# A nanobody against glutamyl-tRNA amidotransferase

The nanobody covers a mostly helical surface of its target, glutamyl-tRNA amidotransferase. Alanines and a leucine form a hydrophobic patch there, with charged side chains and loops alongside.

Target sequence: MSLKDRLRDDSIAHLKAGNELEKTTLRNILSAIGTKEKSGKNPSELNDQDVENLLRKEVGNREETAGLAAKDGRTELAERELAEAAFISTYLPKMLDEAQAQDIVERIMAELAADHDLTMKDMGQAMKLVGAEIAGRFDGKAVSQMVRAKLG

Starting nanobody: QVQLVESGGGLVQAGGSLRLSCAASGATSSLRIMTWFRQAPGKEREFVAAVSLKTGVTTYLPSVKGRFTISRDNAKNTVYLQMSSLKPEDTAVYYCGGIARGSGNPNDYYDYWGQGTQVTVSS

The predicted pose of the binder on its target:
Amino acid sequence: MSLKDRLRDDSIAHLKAGNELEKTTLRNILSAIGTKEKSGKNPSELNDQDVENLLRKEVGNREETAGLAAKDGRTELAERELAEAAFISTYLPKMLDEAQAQDIVERIMAELAADHDLTMKDMGQAMKLVGAEIAGRFDGKAVSQMVRAKLG
Amino acid sequence: QVQLVESGGGLVQAGGSLRLSCAASGATSSLRIMTWFRQAPGKEREFVAAVSLKTGVTTYLPSVKGRFTISRDNAKNTVYLQMSSLKPEDTAVYYCGGIARGSGNPNDYYDYWGQGTQVTVSS
């Protein structure tokens, strides 16, 4: 089941249950997905990574709006935006910790080294392989540093 | 690069109280929102409470509002959930969540959560 399908199914469930915050939030998320899929020269469906990226942006937008609303004394708006951000975040995958990210890097770099001695020429291929497995669950700058440490 | 560790769970009688703690370590300056969510057997994860680390604004699941209080101690990088007037339906694994801004793209937000702590409320 895709992440988009989960969001759609959950939207229906919350509508039936009368859960106003969740219902409204998911409706807005699904609308944003639809808008993104129709934009540009060649409309296309978002994959799970695209949906995750959209969800991260929607969390950030709500965090910003909550901050501005709080500064302006609009307490109810600030509380609602923060609640929506927190609810959206429950759909995001758990981030890897440093040990988990390091284990992935070490395993992939060892596999790559079985074919030849690693040098900085391998940085691009190494990042491609490591990035595909980490799938955005760890900070990319830190991943780059871990990979570089194994090349030298 | 944020690690979150929950503690303070346990068995408590209905009407009782518990205080959950969430200690944050690592790149804690990147944290923007701290959350508590819970998951009961056979149910989806449910948002419980959140606090903005920038503004101090808090928000709550309607069914816990007035009974639960989220608070923070920035000096200790710790967030608390004070739970009172506990009911059997509050029984769940409670997770501390942290929403952090990535170091590269300023619009990248990452969600961390810990291992969870069990809260059991007996009737």

All structures are computed, and each outcome comes from comparing a model's interface scores, with nothing measured. Residues are numbered sequentially along each chain, without an antibody scheme. Each round makes substitutions in the nanobody and compares the result with the baseline, the best design so far.

Round 1. What happens on changing arginine 32 to leucine and threonine 59 to tryptophan? Prediction: the pair comes out far behind, with no reliable pose. In the baseline, Arg32 in CDR1 rests against the target's Glu63. Thr59 in CDR2 hydrogen-bonds to the target's Glu79 backbone and touches Leu82 and Ala83. Tryptophan may be too bulky there, but either substitution could be responsible.

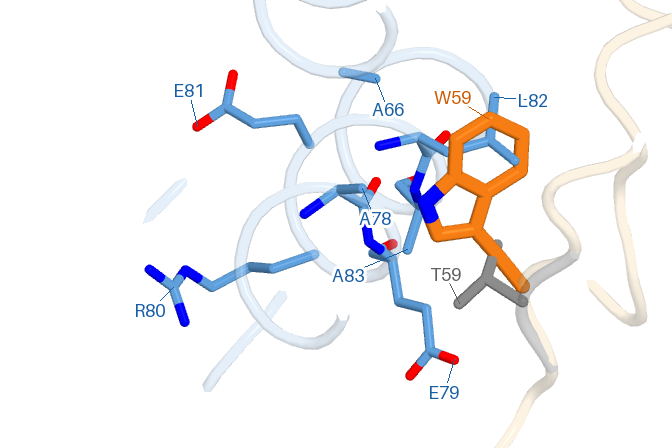
Threonine 59 to tryptophan, overlaid on the earlier pose, with the old side chain gray, the new one orange and target residues including Glu79, Leu82 and Ala83 blue. Here and below, any dashes link polar atoms that lie close in one sampled model; the text follows the consensus of the predictions, so the two can differ.

Round 2. How does valine 57 to leucine fare? Prediction: it is inferior by the score. Val57 in CDR2 sits against the target's Ala78 and Glu79, whereas the leucine variant has no dependable placement. Both side chains are hydrophobic, so the extra length or different branching may be the difficulty.

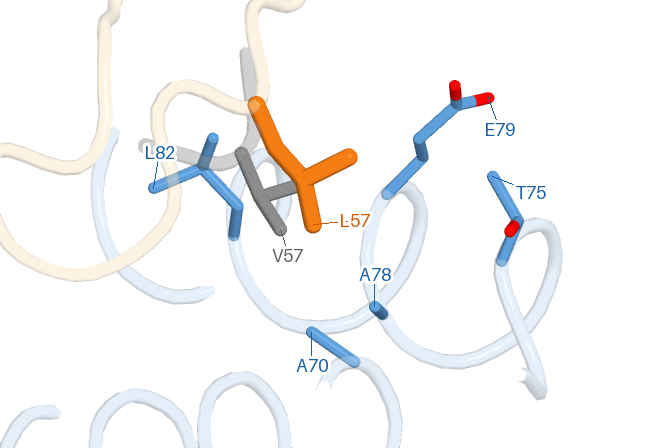
Valine 57 to leucine near the target's Ala78 and Glu79.

Round 3. What about alanine 50 to tyrosine with tyrosine 110 to leucine? Prediction: this variant is far inferior by the score, and its pose is uncertain. Ala50 in CDR2 meets the target's Leu82, where a ring might not fit. Tyr110 in CDR3 lies against the target's Arg56 and Met95, and leucine offers less surface. The two effects cannot be separated.

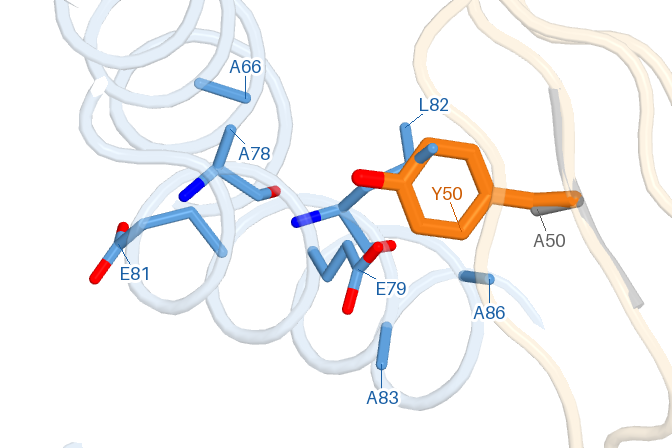
Alanine 50 to tyrosine, overlaid on the earlier pose, near the target's Leu82 and Ala83.

Round 4. What does tyrosine 109 to glutamine do? Prediction: it comes out far behind, without a trustworthy pose. Tyr109 in CDR3 covers the target's Gly60, hydrogen-bonds to Glu63 and makes a backbone hydrogen bond to Arg56. Glutamine can also form hydrogen bonds, so the missing piece is probably the flat ring, which suits the exposed helix surface at a glycine.

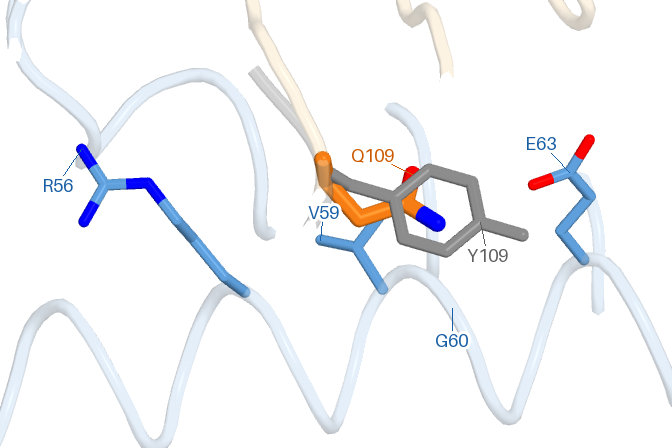
Tyrosine 109 to glutamine beside the target's Arg56, Gly60 and Glu63.

Round 5. Where do valine 57 to serine and asparagine 107 to leucine lead? Prediction: the design falls far behind, and the model cannot place it confidently. Serine offers less hydrophobic surface to the target's Ala78 and Glu79. Asn107 in CDR3 only grazes the target's Arg56 and Lys57, which makes the valine the likelier loss, though neither is tested alone here.

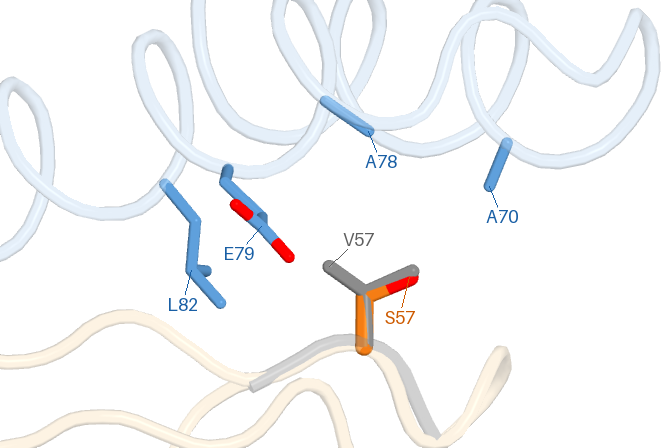
Valine 57 to serine, overlaid on the earlier pose, near the target's Ala78 and Glu79.

Round 6. What follows from tyrosine 110 to phenylalanine with aspartate 111 to arginine? Prediction: the pair is far superior by the score and becomes the baseline. Phe110 keeps the target's Met95 and trades Arg56 for Asp139. Arg111, also in CDR3, keeps the target's Leu92 and adds Ser89, but loses the backbone hydrogen bond with Met95. The framework gives up packing against the target's Thr90 and Lys94. Shedding a hydroxyl and a negative charge may suit this partly hydrophobic area, but neither substitution can take sole credit.

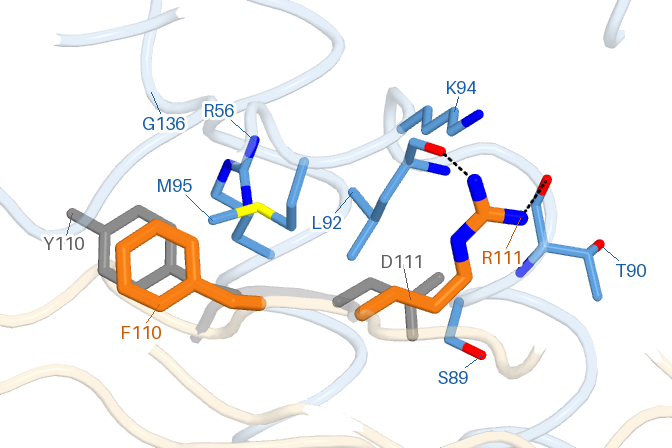
Tyrosine 110 to phenylalanine and aspartate 111 to arginine near the target's Ser89, Leu92 and Met95.

Round 7. What is the effect of isoleucine 99 to tyrosine? Prediction: tyrosine comes out far behind. Ile99 in CDR3 presses against the target's Ser89, while the variant finds no convincing pose. A long, rigid aromatic side chain plausibly crowds this helix.

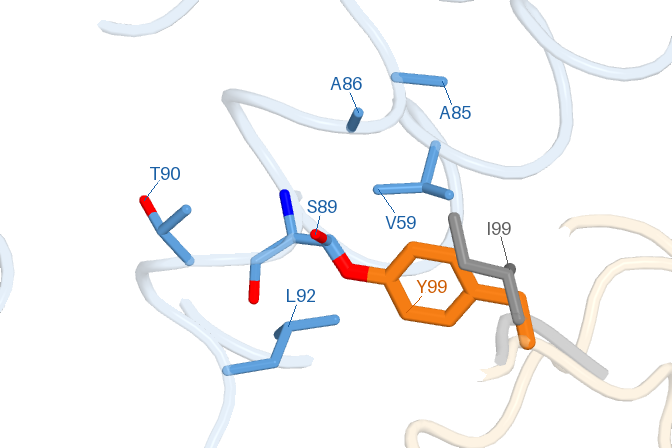
Isoleucine 99 to tyrosine near the target's Ala86 and Ser89.

Round 8. How about threonine 35 to arginine and arginine 111 to threonine? Prediction: together they are far inferior by the score, leaving the pose unresolved. Thr35 in CDR1 just brushes the target's Ala86, an unpromising neighbor for a large charged group. Threonine at 111 may also preserve less of the packing on the target's Ser89 and Leu92.

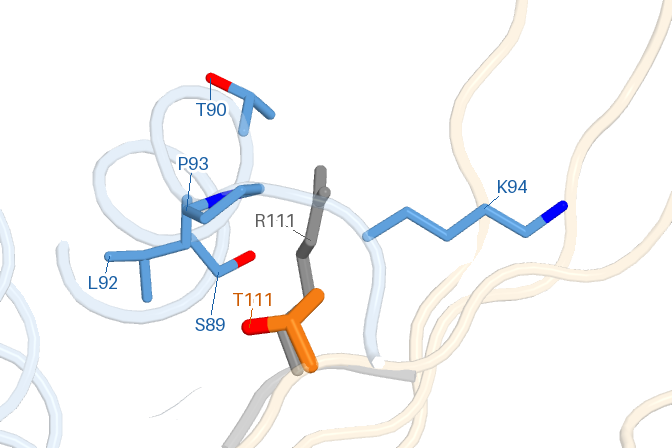
Arginine 111 to threonine beside the target's Ser89 and Leu92.

Round 9. What if the substitutions are arginine 32 to asparagine and valine 57 to asparagine? Prediction: the variant lands far behind. Asn32 stays against the target's Glu63 and even adds a hydrogen bond to it. Asn57, however, only skims the target's Ala70, Ala78 and Leu82. Losing valine's packing may outweigh the new bond, although losing arginine's charge could also matter.

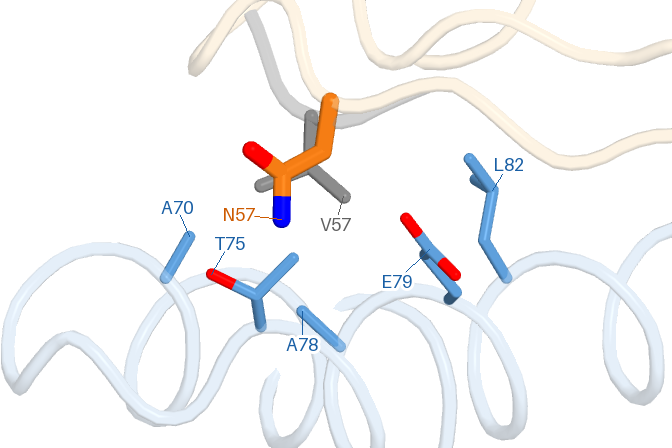
Valine 57 to asparagine near the target's Ala70, Ala78 and Leu82.

Round 10. How does arginine 111 to isoleucine compare? Prediction: isoleucine comes out ahead and joins Phe110 in the baseline. It keeps the target's Ser89 and lets go of Leu92. Elsewhere, the nanobody's Thr35 and Ile99 gain packing on the target's Ala86, and its framework Phe47 on Ala83. A compact hydrophobic side chain may let the nanobody settle closer to that helix.

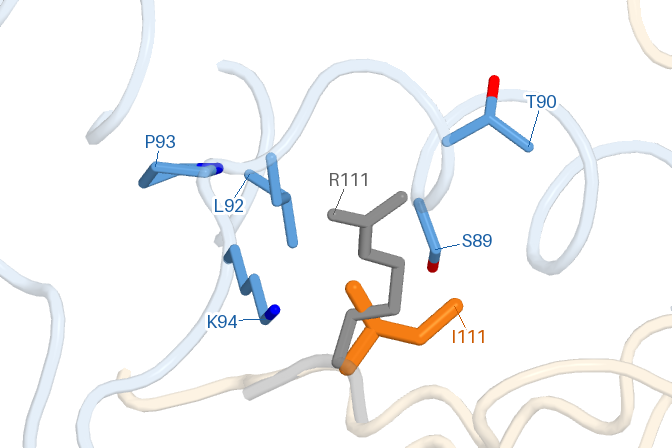
Arginine 111 to isoleucine beside the target's Ser89 and Leu92.

Round 11. What comes of asparagine 107 to proline? Prediction: it is about level by the score, so the baseline stands. Asn107 now touches the target's Lys57, whereas proline makes no consistent contact. The nanobody's Asp108 gains packing on the target's Arg56 as Tyr109 loses its backbone hydrogen bond there. These shifts may roughly cancel.

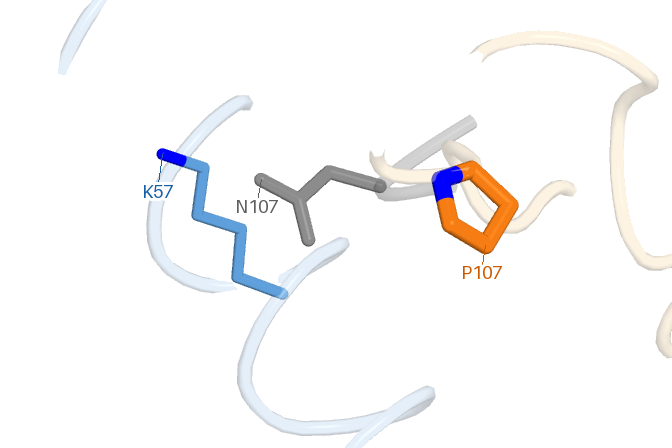
Asparagine 107 to proline near the target's Lys57.

Round 12. What about arginine 32 to glutamate with tyrosine 109 to histidine? Prediction: the combination is inferior by the score. His109 retains tyrosine's contacts with the target's Arg56, Val59, Gly60 and Glu63, but Glu32 puts a negative charge beside Glu63. The nanobody's Thr55 and Ile99 also lose the target's Ala70 and Ala86, respectively. Repulsion is a plausible cause, though the smaller ring could contribute.

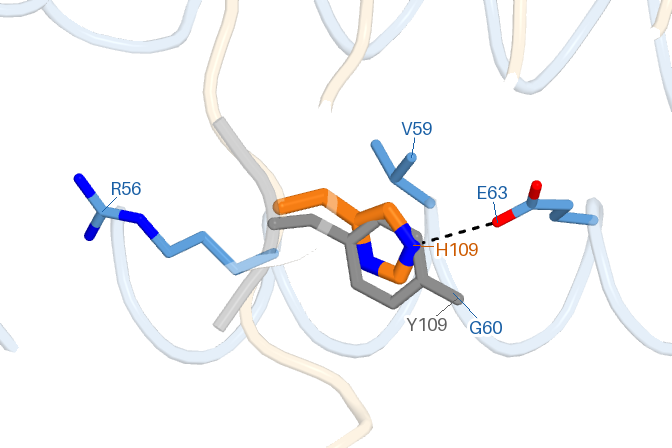
Tyrosine 109 to histidine beside the target's Arg56, Val59, Gly60 and Glu63.

Round 13. How do threonine 59 to asparagine and phenylalanine 110 to glutamine perform? Prediction: they come out far behind, with no secure pose. Thr59 supplies both packing and its hydrogen bond to the target's Glu79 backbone, while Phe110 now spans the target's Met95, Phe138 and Asp139. Polar amides may be poor replacements at either site.

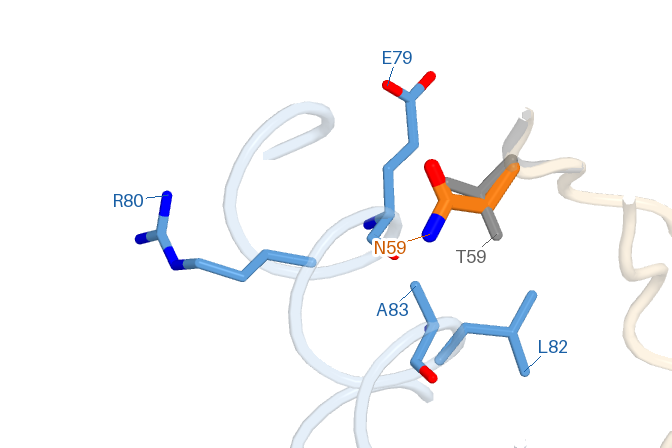
Threonine 59 to asparagine, overlaid on the earlier pose, near the target's Glu79, Leu82 and Ala83.

Round 14. What results from arginine 32 to tyrosine and threonine 35 to isoleucine? Prediction: the design is far inferior by the score. Tyr32 hardly reaches the target's Glu63. Ile35 keeps the target's Ala86, but the nanobody's Phe37 and Ile99 lose it, and its Ser52 loses Leu82. Framework Glu44 gains a salt bridge to the target's Arg6, while Arg45 nears that like charge and hydrogen-bonds to the Thr90 backbone. This suggests a shifted pose, which either substitution could cause.

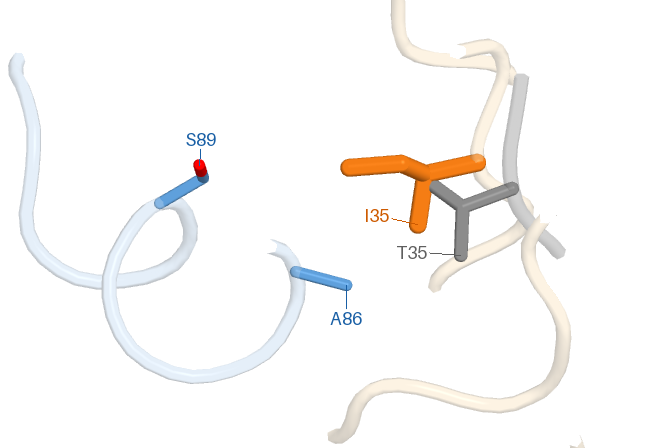
Threonine 35 to isoleucine near the target's Ala86 and Ser89.

Round 15. What does isoleucine 99 to leucine change? Prediction: leucine comes out behind. It touches the target's Val59 in place of Ala86 and Ser89. The two side chains are isomers, so shape probably matters here, as the tyrosine result also suggests.

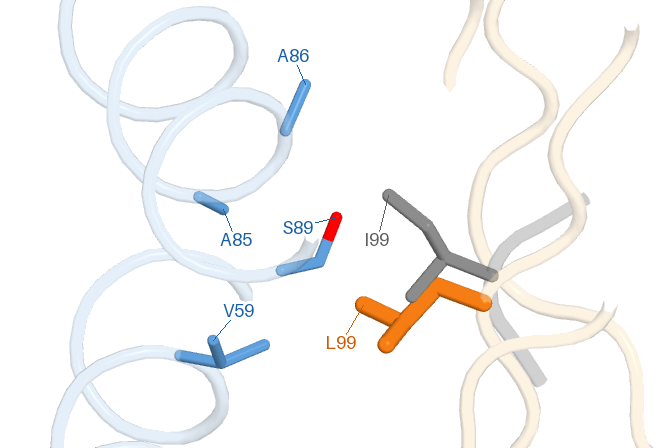
Isoleucine 99 to leucine near the target's Val59, Ala86 and Ser89.

The best design overall is the one from round 10, which carries tyrosine 110 to phenylalanine and aspartate 111 to isoleucine. It comes out far ahead of the start in the prediction, with a confidently modelled interface.

Final nanobody: QVQLVESGGGLVQAGGSLRLSCAASGATSSLRIMTWFRQAPGKEREFVAAVSLKTGVTTYLPSVKGRFTISRDNAKNTVYLQMSSLKPEDTAVYYCGGIARGSGNPNDYFIYWGQGTQVTVSS

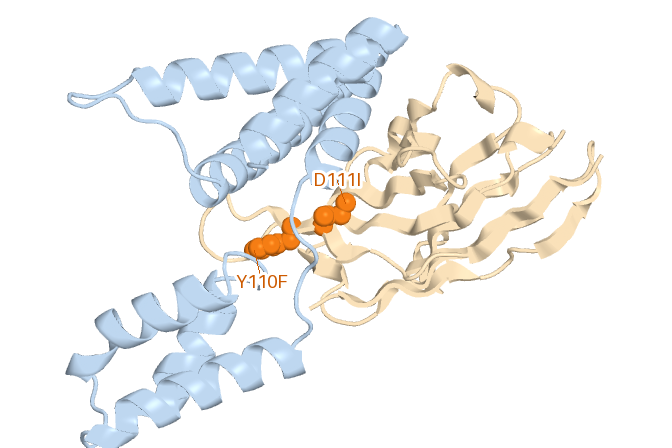
The final complex, with the target pale blue, the nanobody pale orange and side chains that differ from the start as orange spheres.

What does this target want from a binder? The predictions favor close, compact packing along its helix from Ala78 to Thr90. On the nanobody, that means Val57 against Ala78 and Glu79, Ile99 against Ala86 and Ser89, and hydrophobic Ile111 against Ser89. Small Thr35, Ala50 and Thr59 also line this helix, with Thr59 bonding to its backbone, although their replacements are only tested in pairs.

On either side, the predictions favor rings: the nanobody's Tyr109 over the target's Gly60 and Glu63, and its Phe110 against Met95 and Phe138. Every variant replacing the nanobody's Arg32, beside the target's Glu63, falls behind, always with a second substitution present. Position 107 tolerates proline.

The predictions argue against extra bulk facing the alanine-rich helix, polar replacements for packing residues and, more tentatively, negative charge beside the target's Glu63. Even valine or isoleucine to leucine costs ground at positions 57 and 99, so shape appears to count as much as hydrophobicity.